Editing a nanobody against a DUF2314 protein

Target, a DUF2314 domain-containing protein from Betaproteobacteria: MCNCKHTAEDFELASEAPFNPTLIEVDSEWFEIGLQDVEYMEENFPDTFSIPEKEIRESIPVGMMAKVIVDWGIEDVPNERFWFEVTSTQVDDVGNLAYFGVLRNNTIVAPWGAMMGPIYVWNICDVDVEEFLNRHAVGCACDRCQQIELAA

Starting nanobody (VHH): QVQLVESGGGLVQPGGSLRLSCAASGITISDNQMGWYRQAPGKQRELVARSNYRGDTDYADSVKGRFTISRDNDKSTVYLQMNSLKPEDTAVYYCNILIKDRWEKKLYISWGQGTQVTVSS

Backbone model:
Amino acid sequence: MCNCKHTAEDFELASEAPFNPTLIEVDSEWFEIGLQDVEYMEENFPDTFSIPEKEIRESIPVGMMAKVIVDWGIEDVPNERFWFEVTSTQVDDVGNLAYFGVLRNNTIVAPWGAMMGPIYVWNICDVDVEEFLNRHAVGCACDRCQQIELAA
Amino acid sequence: QVQLVESGGGLVQPGGSLRLSCAASGITISDNQMGWYRQAPGKQRELVARSNYRGDTDYADSVKGRFTISRDNDKSTVYLQMNSLKPEDTAVYYCNILIKDRWEKKLYISWGQGTQVTVSS
């Protein structure tokens, strides 16, 4: 299996457009929307745009909140930044880590709790480690919570 | 050809009530999410209340307990009952409908023209 630029080829196509496709659940049906490539943004606008380190964005545990920037693909609807809570992960056919989760904001299109994914490492513009640790302060044994506590 | 027409706005004193209506034509609303949004001068449009096709509702925190969204599918109309109005509720109120294109798996929004609500101090 090639773990080369195959994902980068898909990424390069999305880099020519500033957003990558993902799916969101609306009324128990799935629809395509775009997620911004925030690694592209940091690379091209480093003085004003900053994201967490890749190591952090690659190791978001189930239950931790992460932020993305969505382009709804709808005229006159602005891009939105919103939080999602990670509910599962998988590795796709080309070896990229993909997150799946649920909205933890109300957005102009989809409500709190709507399911979405895949969300890739290059889509994540923020994480809320402090909120996660506060919720898990009472002896959570999950692997990521243990890793965060050791790194703190 | 989806068209939305809001009505029921106006001038009201603090503590008063208004009921907004949004009539849809060119579409049957029973299968669609509909919502009310508001925009004050110089601000972005924000969610006020939303109703999905099953009747589940969602409200902005600032209006919970004071505003109620409802719909009448037979009249293709969605309503916003606004009680205990505050000066902070002054804005243009818009309705919208979220349109699902199941063939292309795309989402579209149609907006109404807006109706002014002014809560005088």
């Amino acid at each position: 299996m090639c773990n080369c630029k195959h994902t980068a080829e898909d990424f390069e196509l999305a880099s020519e457009a500033p957003f990558n496709p993902t799916l969101i659940e609306v009324d128990s049906e799935w629809f395509e929307i775009g997620l911004q490539d925030v690694e592209y943004m940091e690379e091209n606008f480093p003085d004003t745009f900053s994201i967490p380190e890749k190591e952090i964005r690659e190791s978001i545990p189930v239950g931790m909140m992460a932020k993305v920037i969505v382009d709804w693909g709808i005229e006159d609807v602005p891009n939105e930044r919103f939080w999602f809570e990670v509910t599962s992960t998988q590795v796709d056919d080309v070896g990229n880590l993909a997150y799946f989760g649920v909205l933890r904001n109300n957005t102009i299109v989809a409500p709190w709790g709507a399911m979405m994914g895949p969300i890739y490492v290059w889509n994540i513009c923020d994480v809320d480690v402090e909120e996660f640790l506060n919720r898990h302060a009472v002896g959570c044994a999950c692997d990521r919570c243990q890793q965060i506590e050791l790194a703190a | 050809q989806v068209q939305l027409v809001e009505s029921g706005g106006g001038l009201v004193q603090p503590g008063g009530s208004l009921r907004l209506s949004c009539a849809a034509s060119g579409i049957t609303i029973s299968d669609n999410q509909m919502g009310w949004y508001r925009q004050a001068p110089g601000k972005q449009r924000e969610l006020v209340a939303r109703s999905n096709y099953r009747g589940d509702t969602d409200y902005a925190d600032s209006v919970k307990g004071r505003f109620t969204i409802s719909r009448d599918n037979d009249k293709s109309t969605v309503y916003l009952q606004m009680n205990s109005l505050k000066p902070e509720d002054t804005a243009v109120y818009y309705c919208n409908i979220l349109i699902k294109d199941r063939w292309e798996k795309k989402l579209y929004i149609s907006w109404g023209q807006g109706t002014q609500v002014t809560v005088s101090s």

The site on the target includes an acidic stretch of strand and loop from V26 to E32, a loop around I74 and V77, and another loop from N106 to P111. All structures and binding effects described here are computed, not measured. Each trial edits the template, meaning the best design so far. Numbering is sequential along each chain and follows no antibody scheme.

Trial 1. The binder's K105, in CDR3, forms a backbone-to-backbone hydrogen bond with target E32. If K105D were made, would you expect a stronger or weaker binder? Prediction: Much weaker. The variant has no reliable pose. Aspartate could make the same backbone bond, so the likely trouble is a negative charge beside an acidic stretch.

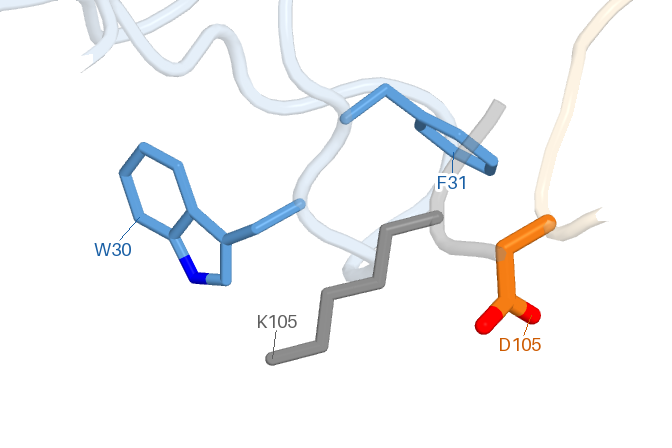
K105D is shown with target W30 and F31, with the old side chain in gray, the new in orange and the target's residues in blue. Dashes in these pictures mark polar contacts in a single prediction; the description keeps to bonds found in a majority of the models.

Trial 2. In CDR3, L98 rests against target V109, and L107 against target F31. Would L98I with L107K be a gain or a loss for binding? Prediction: A large loss. No dependable complex emerges. Lysine probably suits this nonpolar patch poorly, though the effects of the two edits cannot be separated.

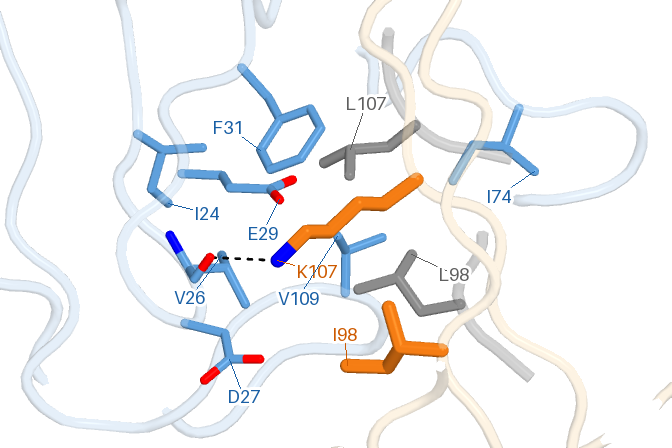
L98I and L107K are shown with target residues including V26, F31, I74 and V109.

Trial 3. Y108, in CDR3, only grazes target I74. Could Y108N give the binder a tighter hold? Prediction: Yes, a tighter hold. Asparagine makes the same marginal contact, so the contacts do not explain the gain. Y108N enters the template.

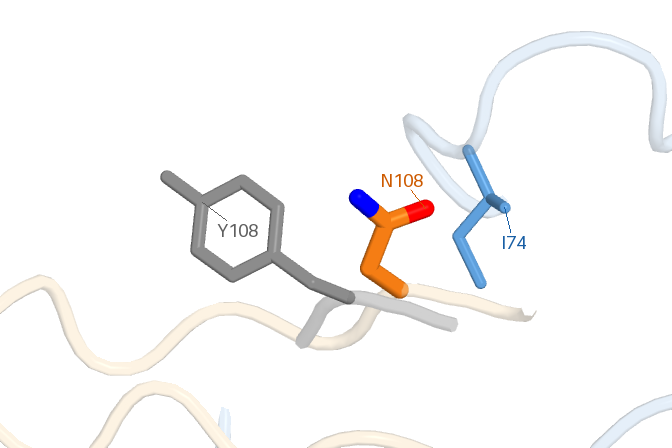
Y108N is shown with target I74.

Trial 4. K100, in CDR3, forms salt bridges with target D27 and E29 and lies against F31. Claim: the K100Y variant and the template bind about equally. True or false? Prediction: False; the variant binds far worse. Its placement on the target is uncertain. Tyrosine cannot form salt bridges, which this particular template may depend on.

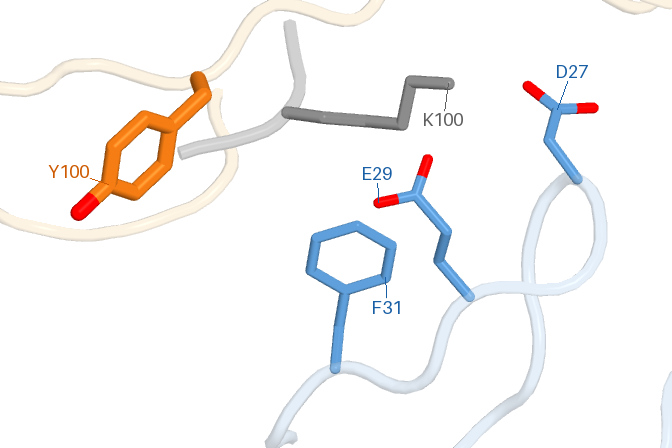
K100Y is laid onto the template's pose, with target D27, E29 and F31.

Trial 5. Q33, in CDR1, hydrogen-bonds to the backbone of target V109, while Y59, in CDR2, just brushes target N106. With Q33R and Y59W, would you expect a stronger or weaker binder? Prediction: Stronger. R33 bonds to the backbones of both I108 and V109, while W59 stays peripheral. Elsewhere, binder R50 gains a bond to the I108 backbone, binder N52 bonds to target D27, and binder K100 packs against D27, though binder L98 leaves V109. Arginine's reach and multiple hydrogen-bond donors plausibly suit this loop, but neither edit is tested alone. Both are carried forward.

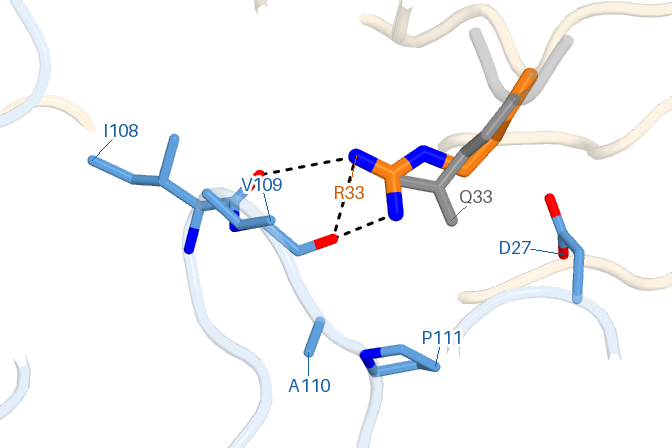
Q33R is shown with target D27 and I108 through P111.

Trial 6. The binder's W59 skims target N106, and its I109, in CDR3, sits against target I74 and V77. Would W59T with I109Y be a gain or a loss for binding? Prediction: A large loss. T59 makes no lasting contact. Y109 keeps the old packing, adds target V109 and bonds to the backbone of target I108, while binder R50 gains a bond to the V109 backbone. However, hydrogen bonds from binder R33, R50 and N52 to target I108, N106 and D27, respectively, disappear. The larger ring may disturb that network, or removing the tryptophan may be costly.

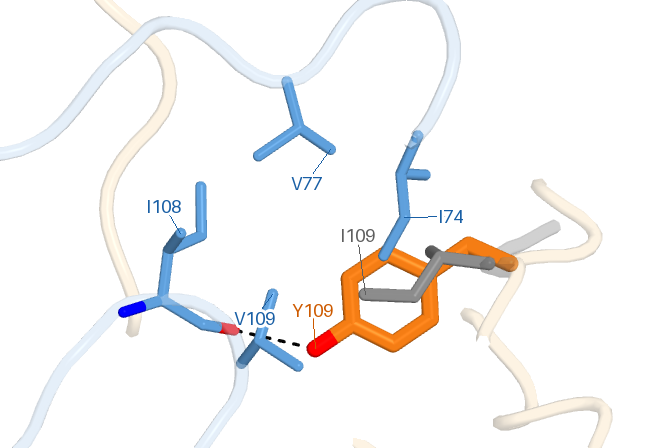
I109Y is shown with target I74, V77, I108 and V109.

Trial 7. In the present template, K100 forms salt bridges with target D27 and E29 and packs against D27 and F31. Could K100Y give this binder a tighter hold? Prediction: Yes, a tighter hold. Y100 hydrogen-bonds to D27 and lies against D27 and F31, and binder L107 now also reaches target V26. Only Q33R and Y59W distinguish this from trial 4, so that pair may anchor the binder well enough for an aromatic ring to replace the salt bridges. K100Y joins the template.

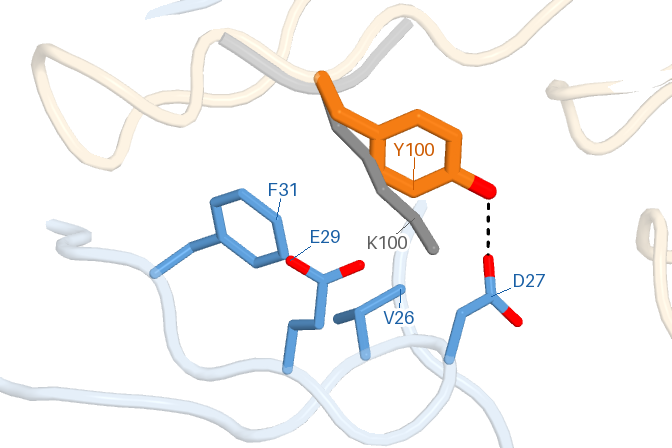
K100Y is shown with target V26, D27, E29 and F31.

Trial 8. L107, in CDR3, nestles against target V26 and F31. Claim: the L107E variant and the template bind about equally. True or false? Prediction: False; the variant binds far worse. It finds no convincing pose, probably because a carboxylate must shed water to sit against these nonpolar residues and gains little in return.

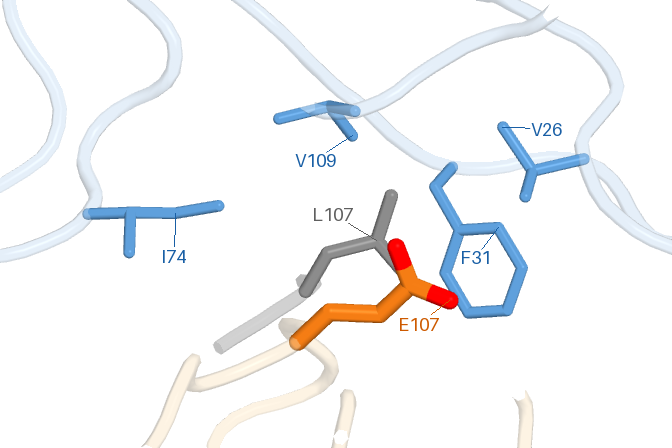
L107E is laid onto the template's pose, with target V26, F31, I74 and V109.

Trial 9. L107F replaces the same leucine, which touches target V26 and F31, with an aromatic residue. Would you expect a stronger or weaker binder? Prediction: Much weaker. The complex is poorly defined. Being nonpolar seems insufficient here, and the rigid ring may not fit where leucine does.

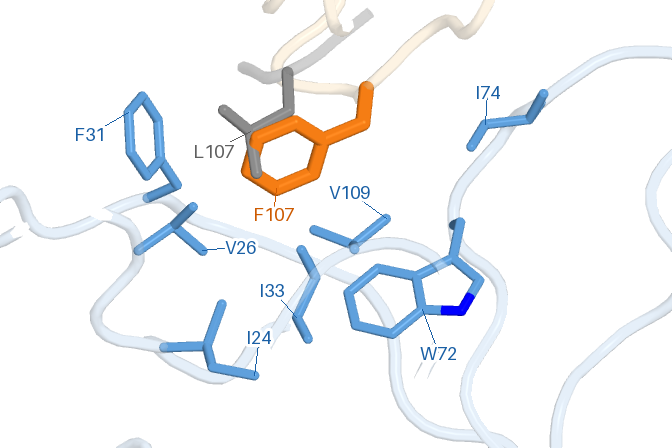
L107F is shown with target residues including V26, F31, W72 and I74.

Trial 10. In CDR2, R50 hydrogen-bonds to target N106 and the backbones of T107, I108 and A110. Its neighbor in that loop, R54, bonds to target S28 and the D27 backbone. Would R50S with R54L be a gain or a loss for binding? Prediction: A large loss. S50 has no stable contact, and L54 hardly reaches S28. Binder R33 trades its bond to target V109 for a salt bridge with D27, and binder L107 loses target V26. New packing by binder R45 on target I108 and binder D58 on target P111 does not compensate. The lost hydrogen bonds probably matter, though each edit's share is unknown.

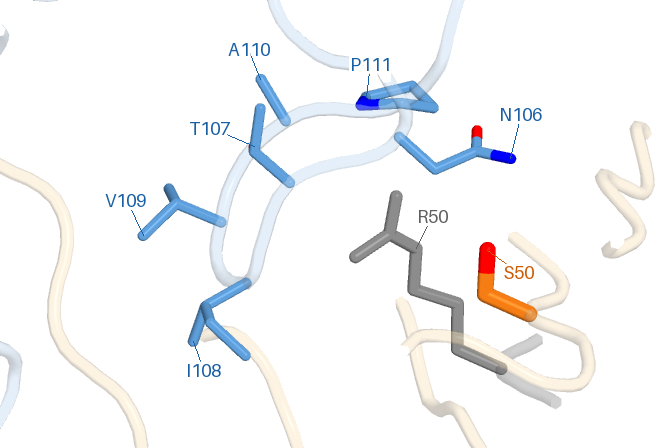
R50S is shown with target N106 through P111.

Trial 11. Could L107D, which replaces the CDR3 leucine lying against target V26 and F31, give the binder a tighter hold? Prediction: No, a far looser hold. No trustworthy arrangement results. Aspartate branches much as leucine does, which suggests that shape without nonpolar character is not enough.

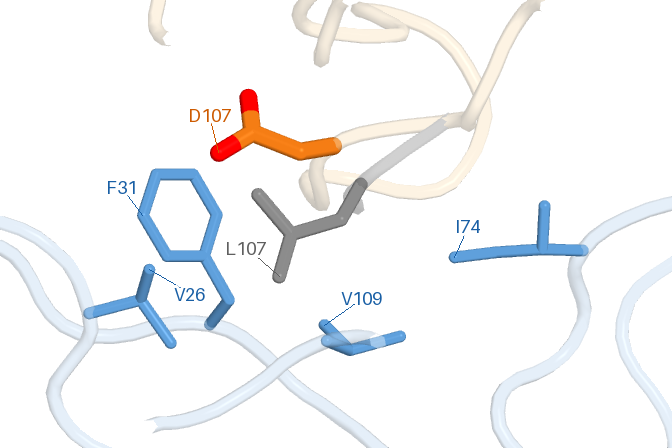
L107D is laid onto the template's pose, with target V26, F31, I74 and V109.

Trial 12. N52, in CDR2, both touches and hydrogen-bonds to target D27. Claim: the N52Y variant and the template bind about equally. True or false? Prediction: False; the variant binds far worse. It cannot be placed with confidence. Tyrosine is probably too long to reproduce asparagine's close-range bond and may crowd D27.

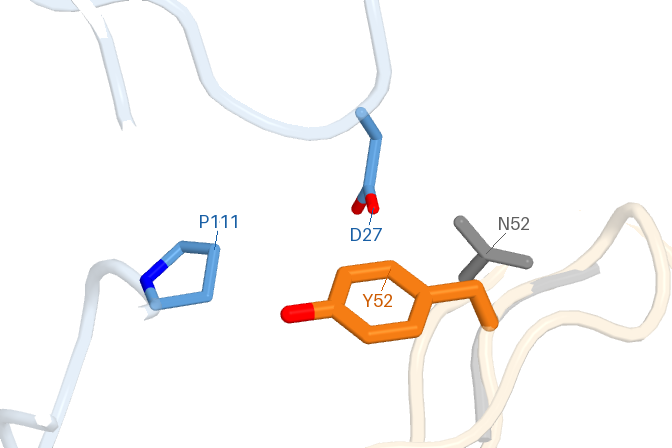
N52Y is laid onto the template's pose, with target D27 and P111.

Trial 13. R50, in CDR2, bonds to target N106 and the backbones of T107, I108 and A110. If R50Y were made, would you expect a stronger or weaker binder? Prediction: Much weaker. Y50 only rests on target P111, although binder Y53 gains a bond to target E29 and binder R54 packs against target S28. Like serine, tyrosine apparently cannot replace arginine's spread of hydrogen bonds along the loop.

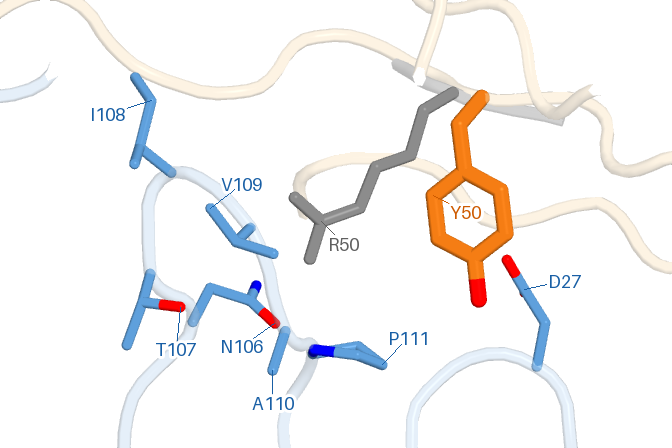
R50Y is shown with target D27 and N106 through P111.

Trial 14. R33, in CDR1, hydrogen-bonds to the backbones of target I108 and V109. Would R33I be a gain or a loss for binding? Prediction: A large loss. The variant lacks a well-defined pose, plausibly because isoleucine's side chain has no donors to offer that backbone.

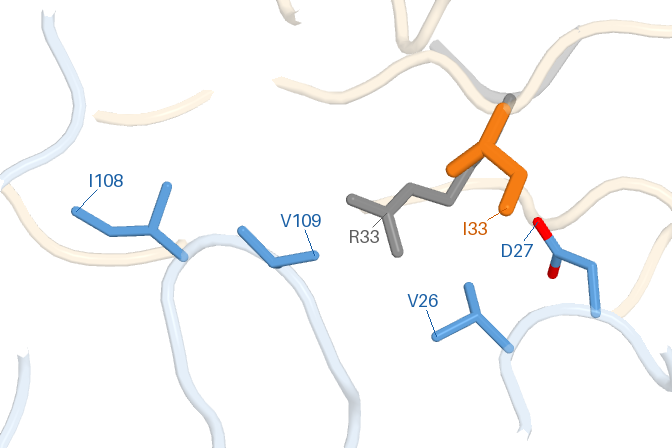
R33I is laid onto the template's pose, with target V26, D27, I108 and V109.

Trial 15. K106, in CDR3, forms a salt bridge with target E32. Could K106L give the binder a tighter hold? Prediction: No, a far looser hold. How the variant would sit is unclear. Leucine cannot keep the salt bridge, and, as with K105D, the result suggests that this part of CDR3 benefits from positive charge.

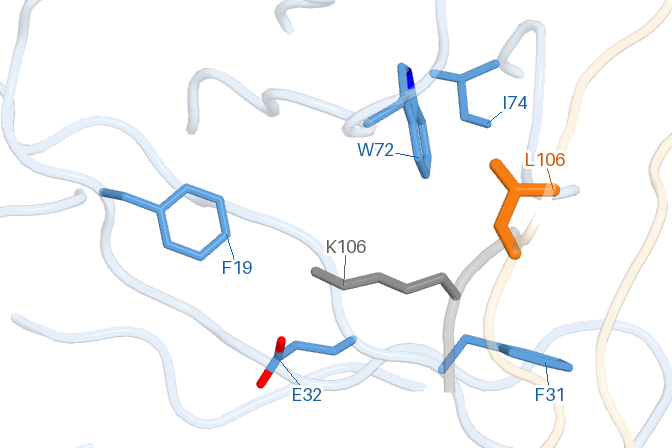
K106L is laid onto the template's pose, with target residues including F31, E32 and W72.

The best design comes from trial 7. It carries Q33R, Y59W, K100Y and Y108N and is predicted to bind far better than the starting nanobody.

Final sequence: QVQLVESGGGLVQPGGSLRLSCAASGITISDNRMGWYRQAPGKQRELVARSNYRGDTDWADSVKGRFTISRDNDKSTVYLQMNSLKPEDTAVYYCNILIYDRWEKKLNISWGQGTQVTVSS

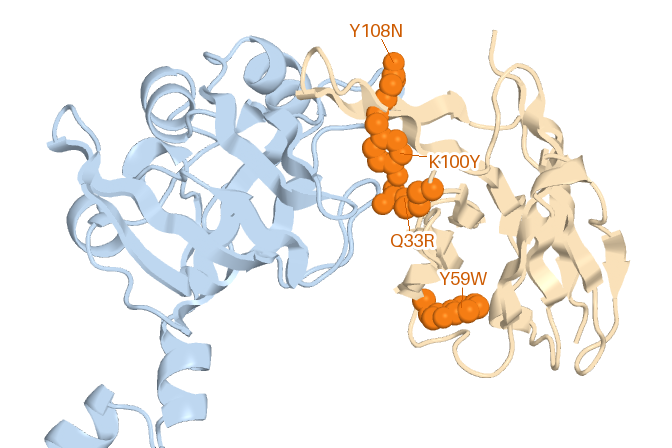
The final complex is shown with the target in pale blue, the binder in pale orange and the side chains that differ from the start as orange spheres.

Against this target, the predictions favor arginines at binder positions 33 and 50, hydrogen-bonding to the backbone of the target loop around I108. Framework residues Y37, L47 and W111 also pack against that loop, though no trial tests them. Target D27 appears best served by a compact polar residue at binder position 52 and by tyrosine at 100, which helps only in the template carrying R33 and W59. Near target E32, the predictions favor lysines at binder positions 105 and 106. They also favor leucine at 107 against target V26 and F31, asparagine over tyrosine at 108 for unclear reasons, and, less certainly, isoleucine at 109 against target I74 and V77. They disfavor charge or an aromatic ring at 107, bulk at 52, loss of positive charge at 105 or 106, and new packing gained at the expense of the arginines' hydrogen bonds.